The starting design is a 63-residue, three-helix minibinder against protein GrpE from the Parcubacteria group.

Target sequence: MKKNNMAEEKKDLNEQSGNSENNAVNVPDEAKALSDKSSGAGTAADNKSDEKTLEEKYKRALADYQNLLKQTAKEKMEFALFANELMLKEILPVYDHLKMAVEHHSGESTDEWITGVKHVVKQFKDVLEKIGVEEIKVKDKEYDHNIMEAISNEEIEDKSLDGKVAKLVKAGYKLNGKVIAAAKVVVYKVK

Starting binder: SDIDRLLRQLRRQADILLRDDDQDPEGREIARQFLRAFIAVAIANGDYDLAEEAIDRYARDFS

In silico complex, binder last:
Amino acid sequence: MKKNNMAEEKKDLNEQSGNSENNAVNVPDEAKALSDKSSGAGTAADNKSDEKTLEEKYKRALADYQNLLKQTAKEKMEFALFANELMLKEILPVYDHLKMAVEHHSGESTDEWITGVKHVVKQFKDVLEKIGVEEIKVKDKEYDHNIMEAISNEEIEDKSLDGKVAKLVKAGYKLNGKVIAAAKVVVYKVK
Amino acid sequence: SDIDRLLRQLRRQADILLRDDDQDPEGREIARQFLRAFIAVAIANGDYDLAEEAIDRYARDFS
């Protein structure tokens, strides 16, 4: 009973032609520009059937559909890029919190949950580096408003330290060279 | 891939932390962060079906 693996016939049918044909004005779509008071109303608006007018409406509907497809792909690409940066801003505090929990957990690692957290933190770091995320280095640097945010000043008398980073309060990060979270620092200030 | 493994671990650890109804509020908050991270990583990896399922779960468990 071994079919000669005619399964490729099935593959042909469902991938080549059927993969999006329900898109045929599933978006009611010509009415899109106008409004969309409701999704069903657009279809009722087109009861006229002059032959020239019908051809013109068909051409317009086709153009509108093709523009919607282009916009949808562009929107998905922009959303993915935006969501990456937005989600990294949401998850990096989690990563920092978990990293600190692992670093400050001094007891024997007999608890199963701390072992699981350590595992995730290591995998997080590997993925973040692969995506292009890097921590902003601030040690021994002059304050740089492009990559840092000064949250307070520490007054000093040593003029040679004026304007340098005194302390890192919260890590900052870049994604592919773009700052997505400024490092939060304390900056020295001469009286 | 390393990203698929991370997605599995994020979900697994969230499930572990949410197993007990009277669990530590800290554990529940960590699970919330794991699910938020899962959603972000799934979107970044182009796994949009997984992300949508995780968003629906997040809304049920933490809204």

The binder's first two helices lie against a helical, largely hydrophobic surface. Helix 1 runs along the target from G116 to K130, while helix 2 mainly covers the stretch from E90 to L98. Every structure here is predicted, and every binding outcome is inferred from those structures without measurement. Each variant is made from the parent, meaning the best design so far.

## Variant 1: Q13W and V41I

Binder Q13, on helix 1, touches target G116 and V120, while binder V41, on helix 2, has no steady contact. What do larger, more hydrophobic side chains do here?

Result: The pair is predicted to stabilize the complex greatly, and this variant becomes the parent. W13 keeps both contacts and adds target W113, while I41 reaches target I91 and F124. The pose shifts, bringing binder E29 onto target H97 and taking binder L10 off target F124. Glycine has no side chain, so G116 probably leaves room for the broad ring, though either swap could supply the gain.

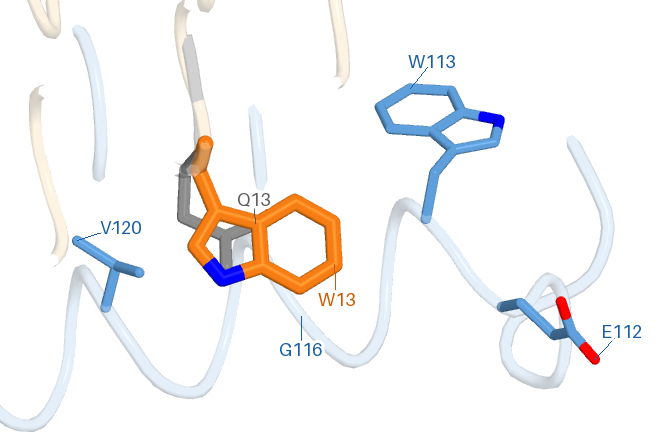
Q13W near target W113, G116 and V120, with the old side chain gray, the new one orange and target residues blue. The close-ups each come from a single predicted structure, whose polar contacts are dashed; the discussion ignores those that don't recur across predictions.

## Variant 2: R5Q and Q33S

Binder R5, on helix 1, grazes target Q123, and binder Q33, on helix 2, rests against target H97 and L98. What follows from shortening both?

Result: The modelled interaction gets much weaker. No reliable pose emerges, so new contacts cannot be read. Serine may be too short to cover H97 and L98, but losing the arginine's charge could also matter.

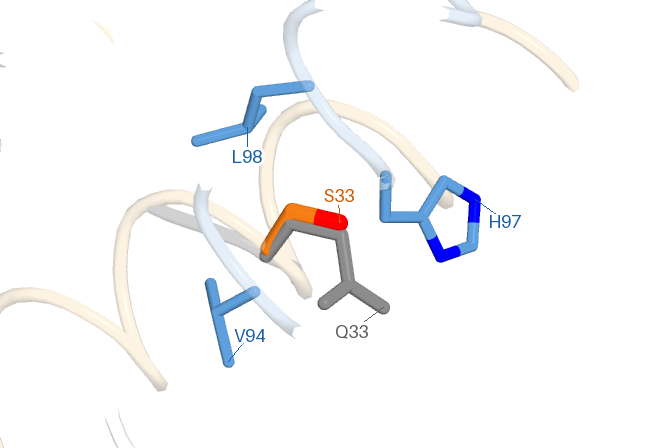
Q33S overlaid on the parent's pose beside target V94, H97 and L98.

## Variant 3: Q33W and Y48V

Binder Q33 meets target H97 and L98, whereas binder Y48, on helix 3, has no steady partner. How does adding one aromatic side chain and removing another play out?

Result: The predicted effect is negative. W33 lies on target V94 instead, and V48 makes no lasting contact. As the pose moves, binder E29 leaves target H97 and binder R36 leaves target V94. Tryptophan may be too bulky for the glutamine's place, although its effect is not isolated.

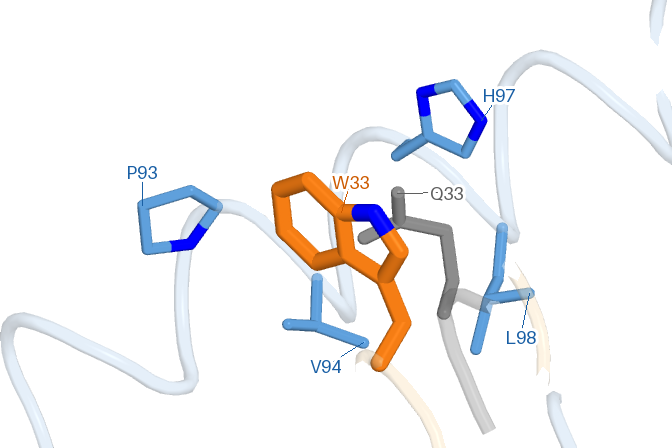
Q33W with target P93, V94, H97 and L98.

## Variant 4: E29T

Binder E29, on helix 2, leans on target H97. What happens with threonine there?

Result: The swap is predicted to destabilize the complex severely, leaving no trustworthy pose. Threonine is shorter, uncharged and less suited to a helix, any of which might contribute. The old contact alone hardly explains so large an effect.

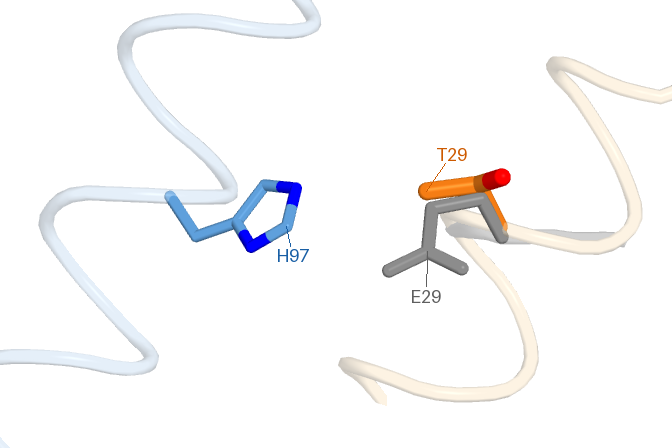
E29T overlaid on the parent's pose next to target H97.

## Variant 5: L6I

Binder L6, on helix 1, nestles among target Q123, F124 and V127. How does its isomer compare?

Result: The modelled interaction is far weaker, and the binder cannot be placed with confidence. Size and hydrophobicity barely change, which points to shape. Isoleucine branches next to the backbone and may fit this site, or the helix, poorly.

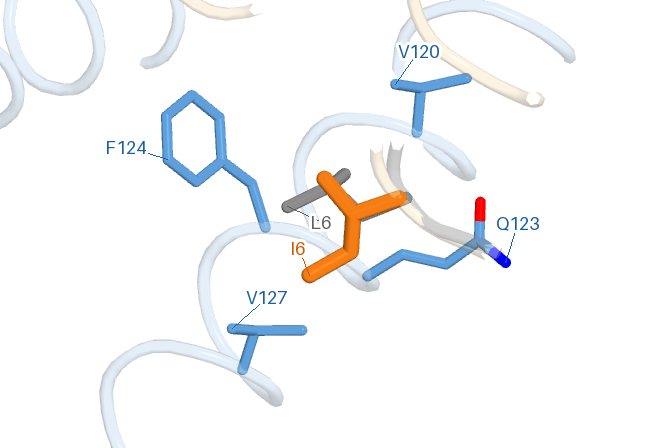
L6I overlaid on the parent's pose among target V120, Q123, F124 and V127.

## Variant 6: D2E and F34L

Binder D2, on helix 1, forms a salt bridge with target K130. Binder F34, on helix 2, contacts target L98, V117 and V120. What comes of a longer acid and a smaller hydrophobic residue?

Result: The predicted effect is positive, and both swaps are carried forward. E2 keeps the salt bridge and also lies against target V127 and K130, while L34 retains only target L98. The pose shifts, and binder E29 loses target H97. Glutamate's reach may help, or leucine may let the helices settle differently; the two cannot be separated here.

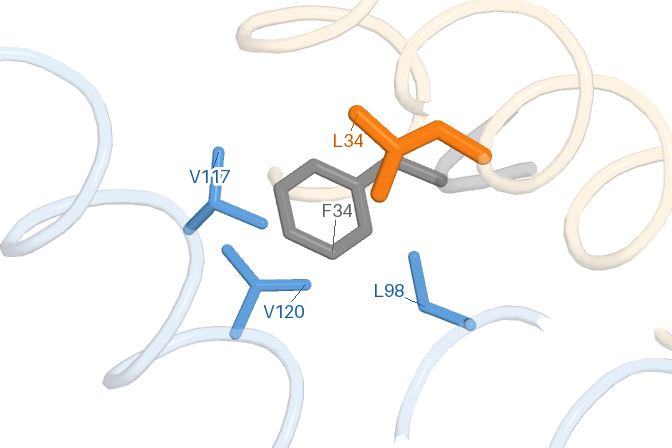
F34L with target L98, V117 and V120.

## Variant 7: A40L

Binder A40, on helix 2, touches only target I91. What does leucine change?

Result: The modelled interaction gets stronger, making this the new parent. With a shift in pose, L40 spans target M87, E90 and I91. It probably fills space that alanine left open, covering two hydrophobic side chains and the nonpolar stem of the glutamate.

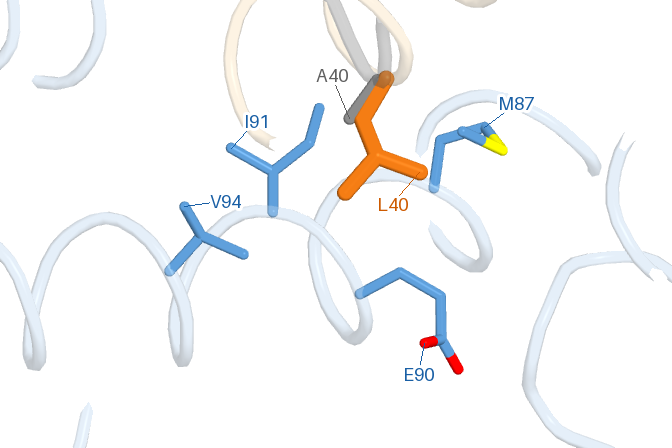
A40L beside target M87, E90, I91 and V94.

## Variant 8: A44M and I55A

Binder A44, on helix 2, sits against target M87, and binder I55, on helix 3, against target Y58. What if the first grows and the second shrinks?

Result: Predicted stability is about the same, so the parent stays. In a shifted pose, M44 reaches target M87, L88 and I91, while A55 loses target Y58. A gain and a loss may cancel, or neither may matter much.

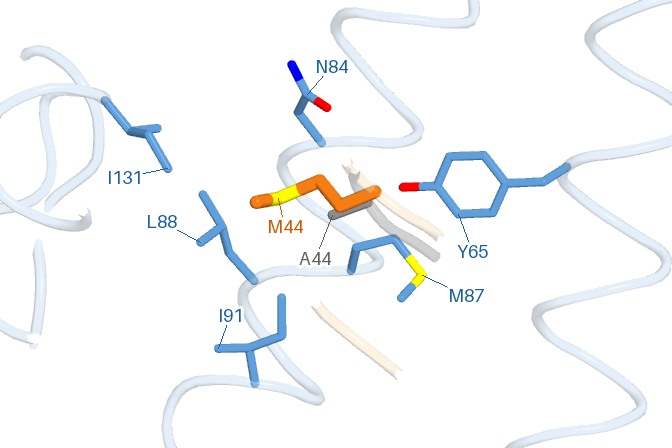
A44M among target residues including M87, L88 and I91.

## Variant 9: A44I

The parent still has A44 against target M87. How does isoleucine fare there?

Result: It is predicted to destabilize the complex. I44 touches target L81, M87 and I91, so lost contact is no explanation. Branching close to the backbone may strain the helix or its fit to the target.

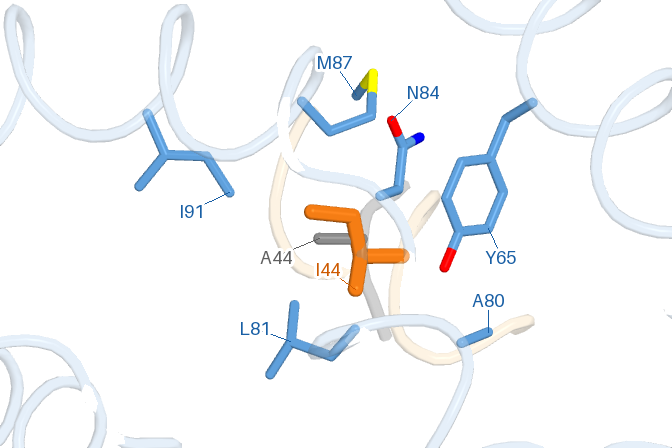
A44I among target residues including L81, M87 and I91.

## Variant 10: E2S and L6Q

Binder E2 pairs with target K130, and binder L6 contacts target Q123, F124 and V127. What is the effect of neutral polar residues at both positions?

Result: The predicted effect is strongly negative, with no dependable pose. Serine cannot form the salt bridge, and glutamine would bring an amide to a mostly nonpolar patch. Either could be responsible.

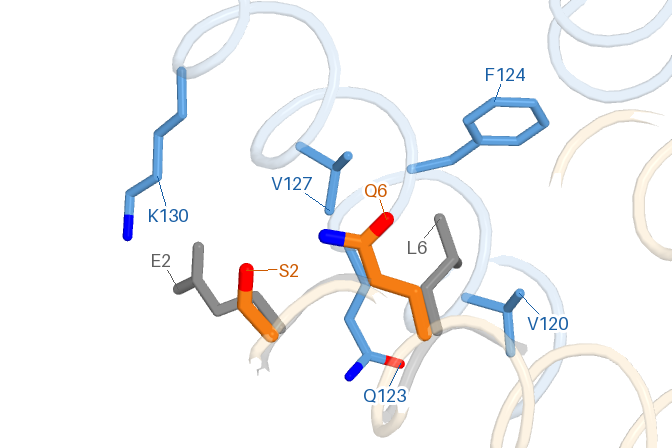
L6Q and E2S overlaid on the parent's pose near target Q123, F124, V127 and K130.

## Variant 11: L34F and A51V

Binder L34 touches target L98, while binder A51, on helix 3, has no steady contact. What happens when phenylalanine returns alongside a new valine?

Result: The modelled interaction is essentially unchanged, and neither swap is kept. F34 regains target V117 and V120, V51 finds no partner, and a shift brings binder L17 onto target V117. Position 34 seems to accept either hydrophobic residue, unless the valine masks a difference.

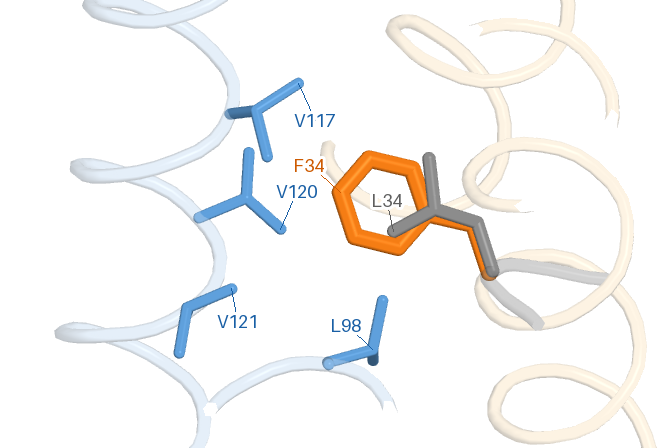
L34F with target L98, V117, V120 and V121.

## Variant 12: I55A

Binder I55 rests on target Y58. What does trimming it do when nothing else changes?

Result: The predicted effect is neutral, and the parent is retained. The pose shifts and the Y58 contact disappears, suggesting that it contributes little. By inference, A44M was also close to neutral in variant 8.

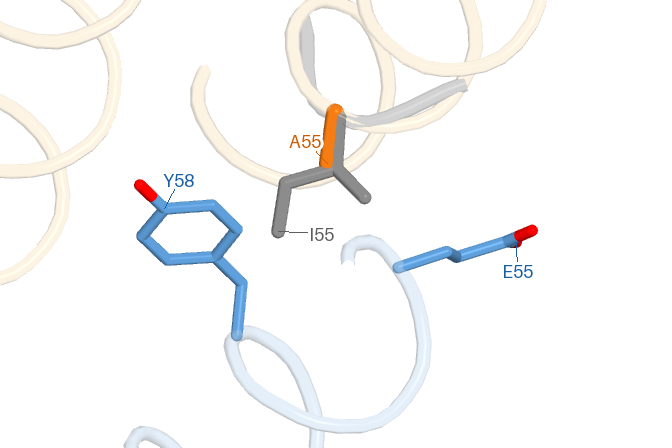
I55A near target E55 and Y58.

## Variant 13: W13L and I43M

Binder W13 covers target W113, G116, V117 and V120, and binder I43, on helix 2, meets target M87. How do other hydrophobic residues serve in their places?

Result: The pair is predicted to destabilize the complex greatly. L13 loses target W113 but keeps the rest, and M43 only brushes target Y65 and M87. Binder E26 also leaves target H105 as the pose moves. Lost aromatic packing is a plausible cause, though position 43 may share the cost.

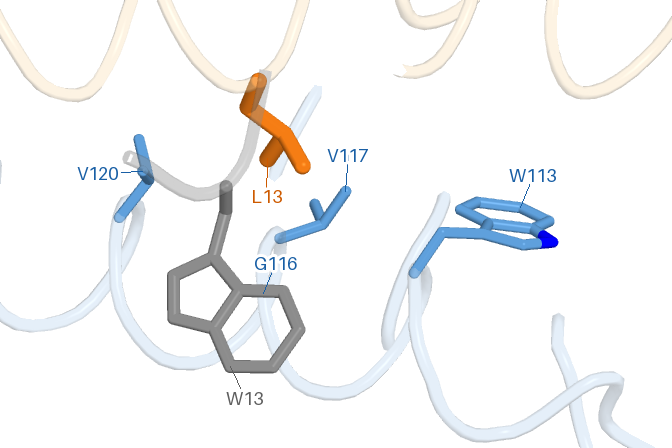
W13L with target W113, G116, V117 and V120.

## Variant 14: A44L

Binder A44 contacts only target M87. What does leucine do at this site?

Result: The modelled interaction stays about level, so alanine remains. L44 touches target N84, M87 and I91, while a shift separates binder E26 from target H105. Methionine and leucine both appear tolerated without benefit, consistent with isoleucine's penalty arising from its branching.

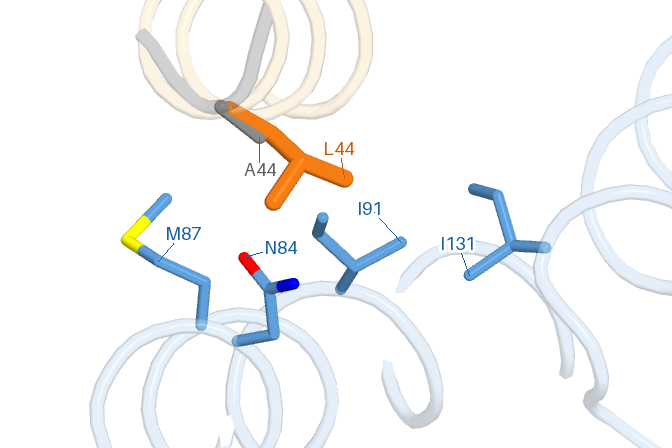
A44L beside target N84, M87, I91 and I131.

## Variant 15: W13D and D56G

Binder W13 lies across target W113, G116, V117 and V120, while binder D56, on helix 3, has no steady contact. What follows from aspartate at the first position and glycine at the second?

Result: The modelled interaction weakens sharply. D13 keeps only target G116 and V120, and G56 has no regular partner. In the altered pose, binder Q9 gains target V120 and binder E26 loses target H105. A small charged group probably suits this nonpolar patch poorly, and glycine may also loosen helix 3.

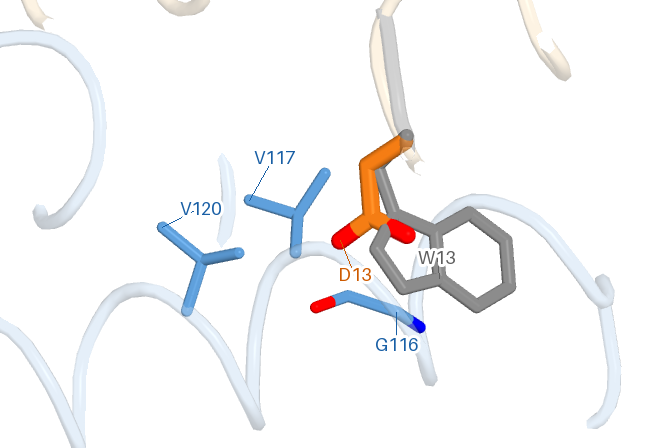
W13D near target G116, V117 and V120.

## Variant 16: L40S and A51E

Binder L40 spans target M87, E90 and I91, and binder A51 lacks a steady partner. What if both become polar?

Result: The predicted effect is large and negative. S40 holds only target I91, and E51 makes no lasting contact. The pose changes: binder I43 leaves target M87, binder S1 hydrogen-bonds to target E78, and binder I3 meets target E78 and F79. Losing leucine's packing is a likely cause, in line with variant 7, but the added charge could contribute.

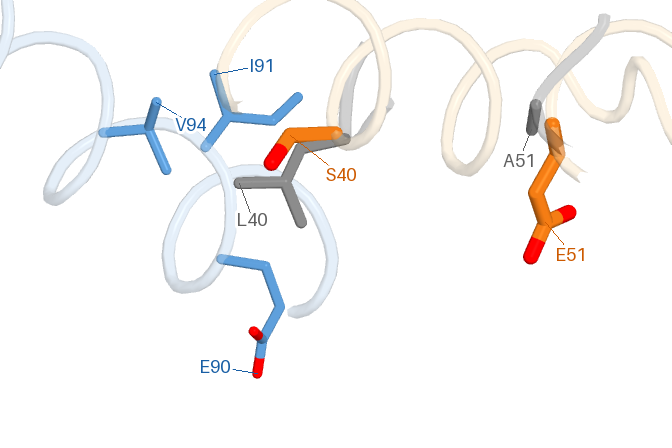
L40S and A51E, with target E90, I91 and V94.

## The final design and the target's preferences

The best design is variant 7, which carries D2E, Q13W, F34L, A40L and V41I. Its modelled interaction is far stronger than the starting design's, and its interface is predicted with confidence.

Final binder: SEIDRLLRQLRRWADILLRDDDQDPEGREIARQLLRAFILIAIANGDYDLAEEAIDRYARDFS

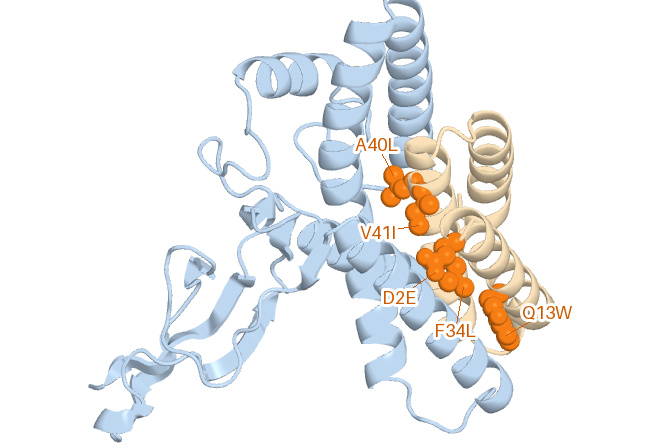
The final complex, with the target pale blue, the binder pale orange and side chains that differ from the start as orange spheres.

On binder helix 1, the predictions favor tryptophan at 13, over target W113, G116, V117 and V120, and leucine at 6, against target Q123, F124 and V127. Glutamate at 2 supplies a salt bridge to target K130. The evidence for positions 2 and 13 comes only from paired swaps.

On helix 2, they favor leucine at 40, across target M87, E90 and I91, the only gain traced to a single swap. They also support keeping binder E29 and, less certainly, Q33, I41 and I43. Position 34 appears to take leucine or phenylalanine, alanine suffices at 44, and the helix 3 contact with target Y58 seems dispensable.

The predictions disfavor isoleucine at binder positions 6 and 44, threonine at 29, and variants that put small or polar residues at 6, 13 or 40. They favor hydrophobic side chains shaped to each site, since touching more target residues does not by itself strengthen the modelled interaction.